# Editing a nanobody against a molybdopterin synthase sulfur carrier subunit

The target is the molybdopterin synthase sulfur carrier subunit from unclassified Gammaproteobacteria.

Target sequence: MAVTVKFFANLRESVGISSTTVEYVPDMKIADVWKAAAKGKERPLGMLTAVNMEYAKDDVVIRDNDEVAFFPMVSGG

Starting nanobody, numbered sequentially rather than by an antibody scheme: QVKLQESGGGLVQPGGSLRLSCASSVPISSINVMGWYRQAPGKQRELVAGIFSNGDTDYADSVKGRFTISRDDAKNTVFLQMNSLTTEDTAVYYCNALRLTRDELLYYWGQGTQVTVSS

Co-folded model of the target and the binder:
């Protein structure tokens, strides 16, 4: 029961990892995925999320074996 | 490579309208997010509007109700309809495309088009 989490662009550096897995729990939301994966870092304003390579709003319910990607709308450089 | 070409910028009086276009060299159906950013002199670049592959849109609070982003997949083009313009909307407007693969996040930018709102 796992969710794959990937961080792109400058998020890799601020969180300190590029990829991890987190335990899946029922009714898991994107905010829960961030909290479980981001090592205590605050979620940046304007951050975007994709679930299984498709844009996802924050109210999307995460399912077992989903791949969740976090990335900024604008590249930091 | 994705190439983006903006058009439709120009000089307009307050209260006027402009329509910006952003033509893509690849099918926009293959692009996860397209959007418009703007940068006024002395300010940070800011998101104006975004349109996602699933059709959802998002807008900056300062433009809600006045600007509309849309897409035409057959023309490989994203549009920004800008109504009720004020001098605060004066900026260079940039088209942006964001393509996510399993391993890479790729950002593409146009060269920008100037919008000037002045009496």
């Amino acid at each position: 029961m796992a969710v794959t989490v990937k961080f792109f662009a400058n998020l890799r550096e601020s969180v300190g990892i590029s990829s991890t897995t987190v335990e899946y729990v029922p009714d898991m939301k994107i905010a829960d995925v961030w909290k479980a994966a981001a090592k205590g870092k605050e979620r940046p304003l304007g951050m975007l999320t994709a679930v299984n390579m498709e844009y996802a709003k924050d109210d999307v319910v995460i399912r077992d074996n989903d791949e969740v990607a976090f990335f900024p709308m604008v590249s930091g450089g | 490579q994705v190439k983006l070409q903006e058009s439709g910028g120009g000089l307009v009086q307050p209260g006027g309208s402009l329509r910006l276009s952003c033509a893509s060299s690849v099918p926009i159906s293959s692009i996860n997010v397209m959007g418009w950013y703007r940068q006024a002199p002395g300010k940070q670049r800011e998101l104006v509007a975004g349109i996602f592959s699933n059709g959802d849109t998002d807008y900056a609070d300062s433009v809600k109700g006045r600007f509309t982003i849309s897409r035409d997949d057959a023309k490989n083009t994203v549009f920004l309809q800008m109504n009720s313009l004020t001098t605060e909307d004066t900026a260079v407007y940039y088209c942006n495309a964001l393509r996510l693969t399993r391993d890479e996040l790729l950002y593409y930018w146009g060269q920008g088009t100037q919008v000037t709102v002045s009496s």

Binding has not been measured, and every structure and outcome here is a computed prediction.

## 1. L100Q/L105F

What happens when two CDR3 leucines of the starting design become glutamine and phenylalanine?

Result: Computed binding goes down, so the starting sequence remains the working design. Both leucines lie against the target's F8 and F71, and L100 also reaches target M53. The mutant cannot be placed reliably on the target. A polar amide or a bulkier ring may suit this oily patch poorly, but their effects cannot be separated.

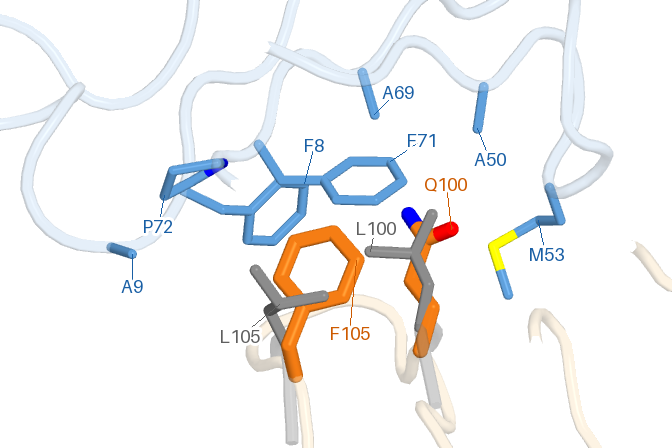
L100Q/L105F near target F8, M53 and F71, with old side chains in gray, new ones in orange and target residues in blue. Only one of the repeated predictions is pictured each time, with dashes for its possible hydrogen bonds; the text goes by what most predictions agree on, which may be fewer bonds.

## 2. L100K

How does lysine fare at binder position 100?

Result: This edit is expected to reduce affinity and is dropped. Again there is no dependable bound structure. Leucine covers target F8, M53 and F71, so a likely explanation is that this nonpolar site disfavors polar or charged groups.

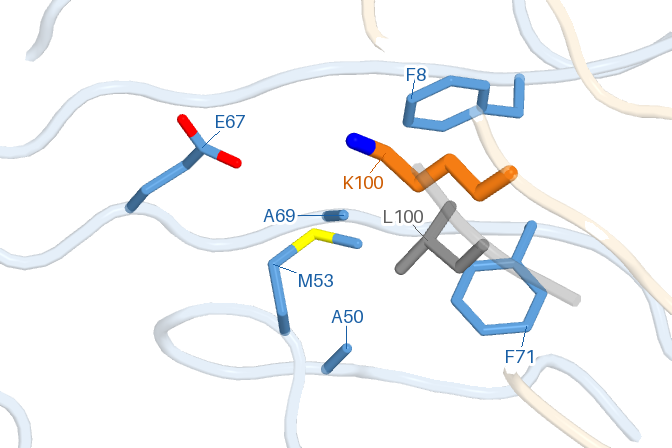
L100K with target F8, M53 and F71.

## 3. F52M/D58R

What follows from a flexible methionine and a reversed charge in CDR2?

Result: Computed binding rises sharply, and this mutant becomes the working design. Binder M52 keeps the phenylalanine's contact with target Y55 and also reaches M73. Where D58 had no lasting partner, the longer R58 rests against target G46 and hydrogen-bonds to its backbone. Binder D56 also gains packing and a hydrogen bond with Y55. The loop appears better seated, though neither edit can take sole credit.

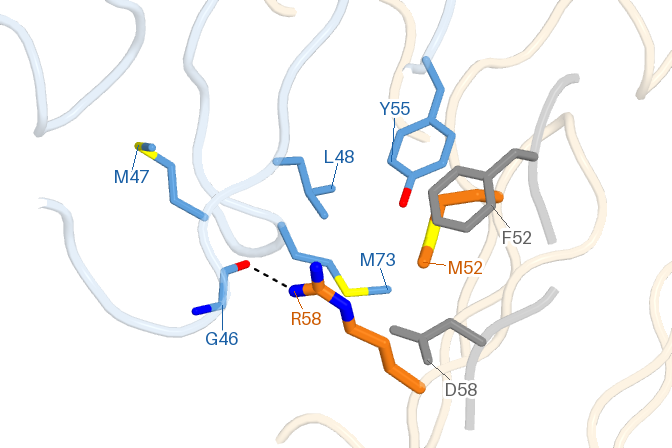
F52M/D58R with target G46, L48, Y55 and M73.

## 4. S53I/L105Y

What is the effect of larger side chains at these CDR2 and CDR3 positions?

Result: The pair is expected to reduce affinity greatly, and neither edit is kept. In the working design, S53 only grazes target Y55, while L105 sits against F8 and F71. The mutant's binding arrangement is uncertain. Either the branched isoleucine or the tyrosine ring could be too bulky for its site.

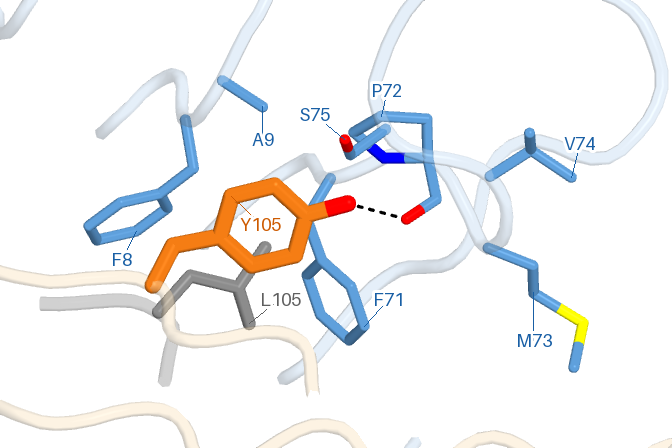
L105Y with target F8, F71 and P72.

## 5. R58Y/E104V

How does the design respond when CDR2 and CDR3 each give up a charge?

Result: Computed binding falls steeply, leaving the working design as it is. Y58 leans on target M73 in place of arginine's hydrogen bond and packing at G46. Binder V33 loses M73, and D56 loses its hydrogen bond to target Y55. Position 104 merely brushes target F8 with either residue, which makes R58Y the likelier cause, though it is not tested alone.

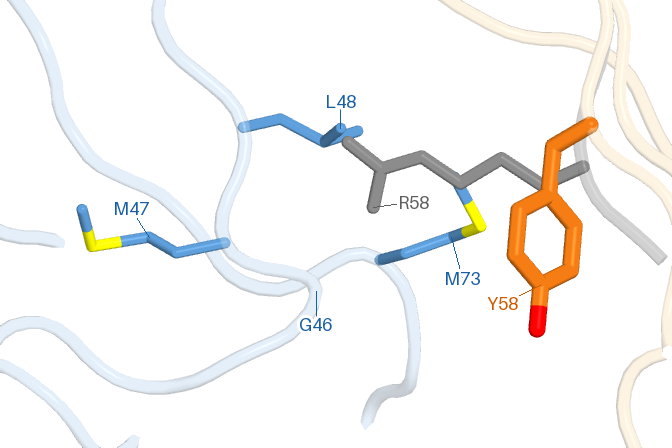
R58Y with target G46, L48 and M73.

## 6. V33T/R102I

What comes of adding a hydroxyl in CDR1 and replacing a CDR3 arginine with isoleucine?

Result: A large drop in predicted affinity rules this mutant out, and its position on the target is unresolved. V33 ordinarily touches target M73, a nonpolar neighbor that may suit threonine less well. R102 forms a salt bridge with target E67, lies against M53 and hydrogen-bonds through its backbone to K6, despite their like charges. Isoleucine cannot make the salt bridge, but either edit could be responsible.

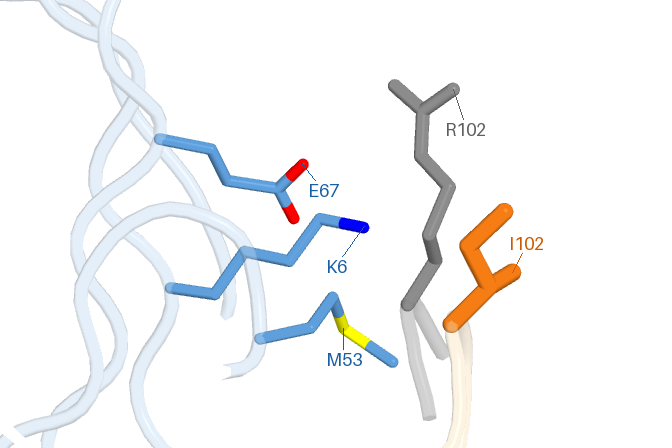
R102I with target K6, M53 and E67.

## 7. Y107V

What does swapping a CDR3 tyrosine for the smaller valine do?

Result: The edit is expected to enhance affinity and joins the working design. Valine keeps the contact with target V74 but gives up tyrosine's packing on S75 and hydrogen bond to the P72 backbone. Binder Y37 moves its hydrogen bond from the backbone of target M73 to that of V74. Binder L98 gains V74 and V33 gains target F71, while D103 loses a salt bridge to target K6. The smaller residue may let the target's tail settle more comfortably against the nanobody.

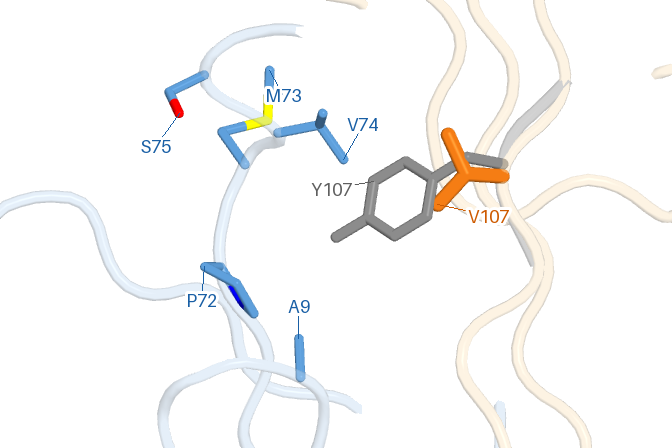
Y107V with target P72, M73, V74 and S75.

## 8. M52F/N54D

How does CDR2 respond to phenylalanine at 52 together with an acid at 54?

Result: Computed binding goes down, and both edits are discarded. F52 adds target M73 to methionine's contacts with L48 and Y55. D54 stays against Y55, as asparagine does, and forms a salt bridge with target K57. However, binder D56 loses its own bridge to K57 and its packing on Y55, and R58 no longer lies against target G46. The new contacts seem to come at the expense of existing ones.

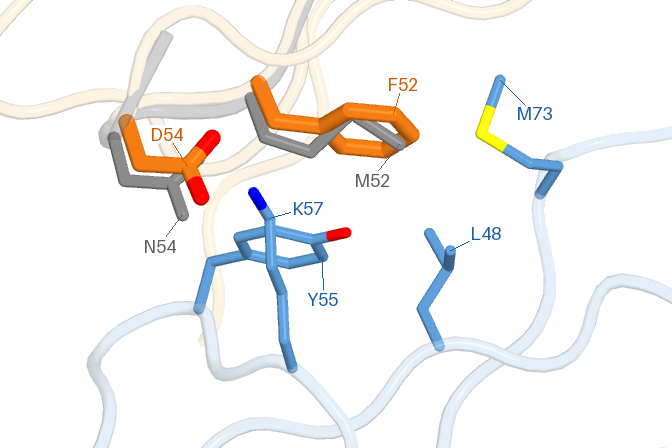
M52F/N54D with target L48, Y55, K57 and M73.

## 9. V33I/M52F

What if phenylalanine at 52 is paired with a slightly larger CDR1 residue?

Result: Predicted affinity is much lower, so the working design stands. I33 keeps valine's contact with target F71 but loses M73, while F52 touches L48 and Y55 just as methionine does. Binder D56 loses its packing on target Y55 and K57, and R58 loses its hydrogen bond to G46. The added bulk of either edit may shift CDR2.

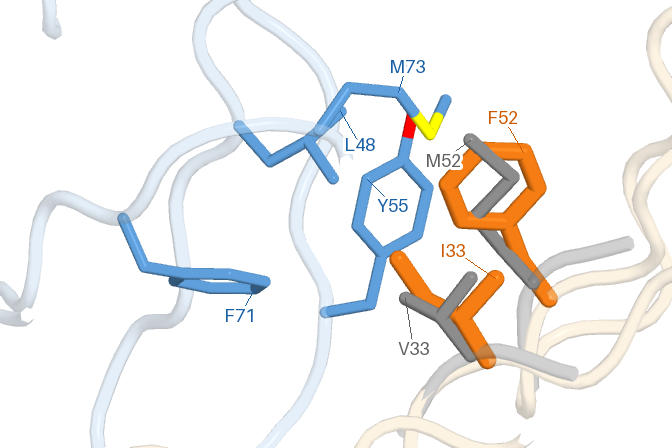
V33I/M52F with target L48, Y55, F71 and M73.

## 10. L98M

What does a longer, unbranched side chain do at this CDR3 position?

Result: Computed binding is essentially unchanged, and leucine stays. L98 touches target V74, whereas methionine reaches F71 and M73 as well. Both suit the nonpolar surroundings, and the wider reach brings no predicted advantage.

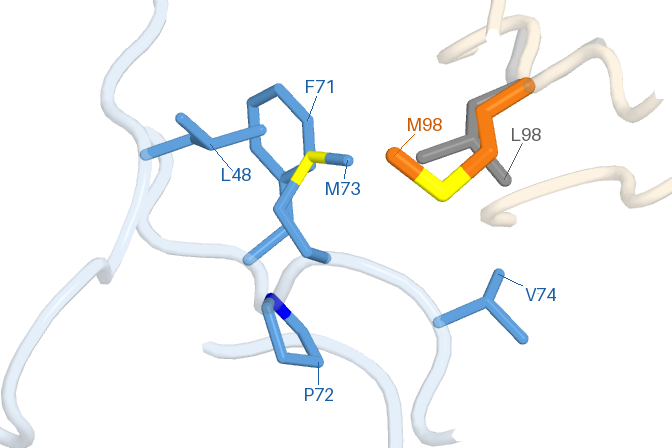
L98M with target F71, M73 and V74.

## 11. S53K/R58T

What happens when CDR2 gains a positive charge at 53 and gives one up at 58?

Result: This combination is expected to reduce affinity substantially and is set aside. K53 finds no stable partner, where serine lightly touches target Y55. T58 only skims target M73 and lacks arginine's hold on G46, while binder R102 loses contact with target M53. Threonine is probably too short to stand in for arginine, although the lysine may also contribute.

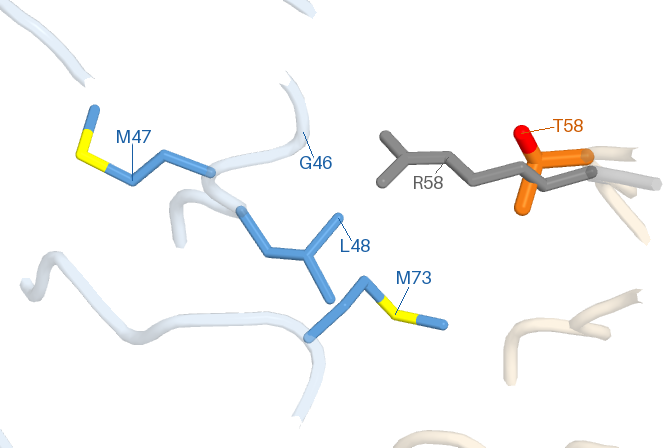
R58T with target G46, L48 and M73.

## 12. R102S

How does a small polar residue compare with the CDR3 arginine?

Result: Predicted affinity holds about steady, and R102 is retained. Serine gives up the packing on target M53 but preserves the hydrogen bond to K6, which comes from the binder's backbone. The long, charged side chain therefore appears dispensable here.

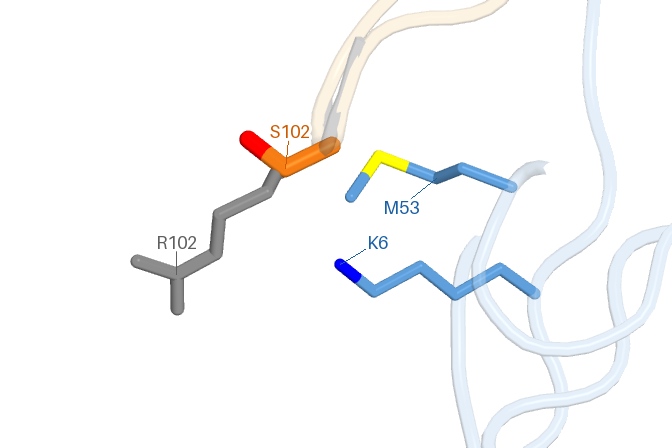
R102S with target K6 and M53.

## 13. G50S

What is the effect of giving this CDR2 glycine a side chain?

Result: There is little change in computed binding, so glycine remains. Either residue makes only marginal contact with target M73. Binder Y37 picks up target G76 while R102 loses target M53, and serine seems to fit without adding anything useful.

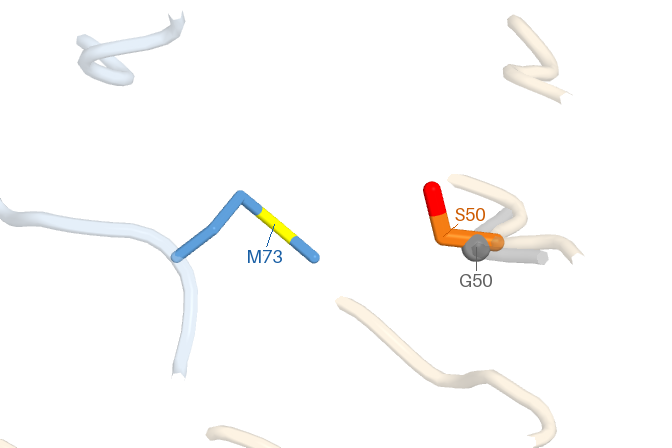
G50S with target M73.

## 14. N54L

How does leucine fare in place of the CDR2 asparagine?

Result: Computed binding goes up, and L54 enters the working design. Leucine keeps the contact with target Y55 and extends to K57, plausibly because the aromatic ring and lysine's hydrocarbon stem both offer nonpolar surface. Binder D103 regains its salt bridge with target K6, while D56 loses its bridge to K57 and V33 loses target M73.

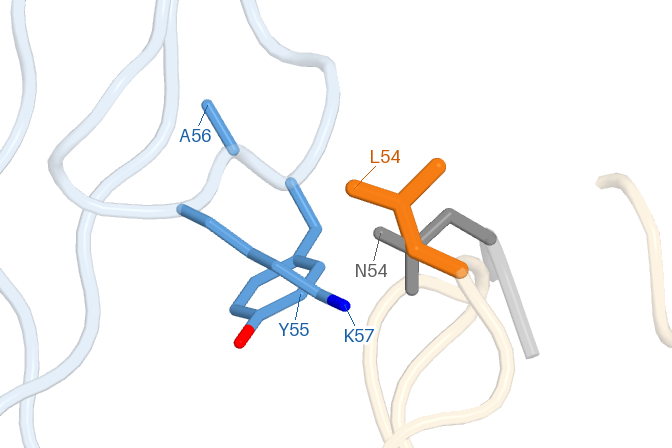
N54L with target Y55, A56 and K57.

## 15. S53M

What does methionine do at binder position 53, with no accompanying edit?

Result: Predicted affinity drops markedly, and serine is kept. Serine's faint contact with target Y55 disappears, and methionine makes no consistent contact of its own. This hardly explains so large a loss. Since the mutants containing isoleucine or lysine here also fare badly, the loop may need a small residue to hold its shape.

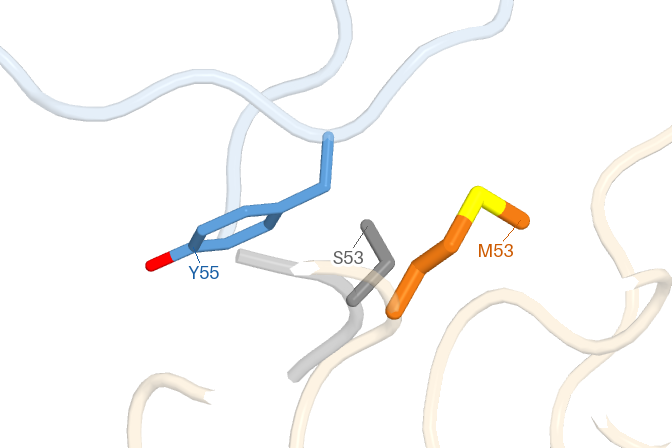
S53M with target Y55.

## 16. M52F

How does phenylalanine at binder position 52 perform on its own?

Result: It is expected to reduce affinity considerably, so methionine stays. F52 touches target L48 and M73 as well as methionine's partner Y55, and binder V33 regains M73, but D103 loses its salt bridge to target K6. The added contacts do not account for the decline. Every return to phenylalanine lowers computed binding, suggesting that flexible methionine fits better than a rigid ring.

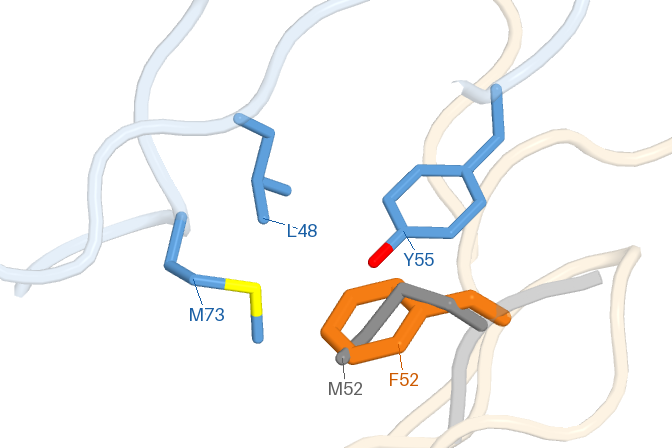
M52F with target L48, Y55 and M73.

## The final design

The best design overall carries F52M/N54L/D58R/Y107V. Its computed binding is far stronger than that of the start, and its interface is modelled with confidence.

Final sequence: QVKLQESGGGLVQPGGSLRLSCASSVPISSINVMGWYRQAPGKQRELVAGIMSLGDTRYADSVKGRFTISRDDAKNTVFLQMNSLTTEDTAVYYCNALRLTRDELLVYWGQGTQVTVSS

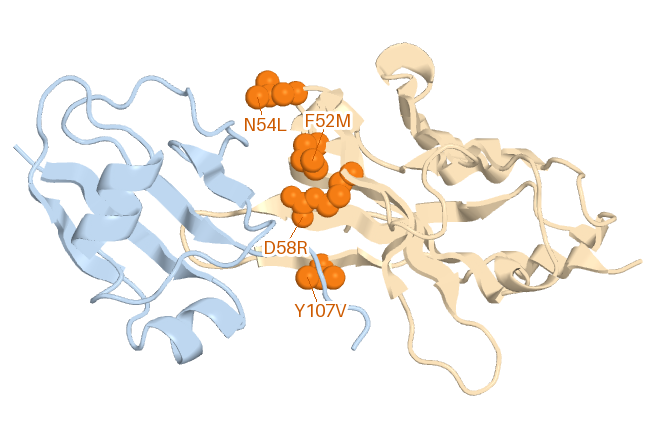
The whole final complex, with the target in pale blue, the binder in pale orange and side chains that differ from the start as orange spheres.

## What this target wants from a binder

The predictions favor nonpolar cover for the target's F8 and F71, supplied by binder L100 and L105, with V33 also on F71. Along the target's tail, they favor compact valine over tyrosine at binder position 107. It joins L98, Y37 and W109 around target V74, with Y37 hydrogen-bonding to the backbone, while binder L47 covers target M73.

Around target Y55 and K57, the preferred CDR2 has flexible methionine at 52, nonpolar leucine at 54 and D56 hydrogen-bonding to Y55. Binder R58 reaches the backbone of target G46 and is present in the best designs, although its effect is never isolated. Binder R102 and D103 pair with target E67 and K6, respectively, but serine does about as well at 102. Methionine at 98 and serine at 50 are also tolerated.

The predictions argue against lysine at binder position 100, phenylalanine at 52 and a large residue at 53. Replacing V33, R58 or L105 also looks risky, though that evidence comes only from paired edits. Touching more target residues does not by itself improve computed binding.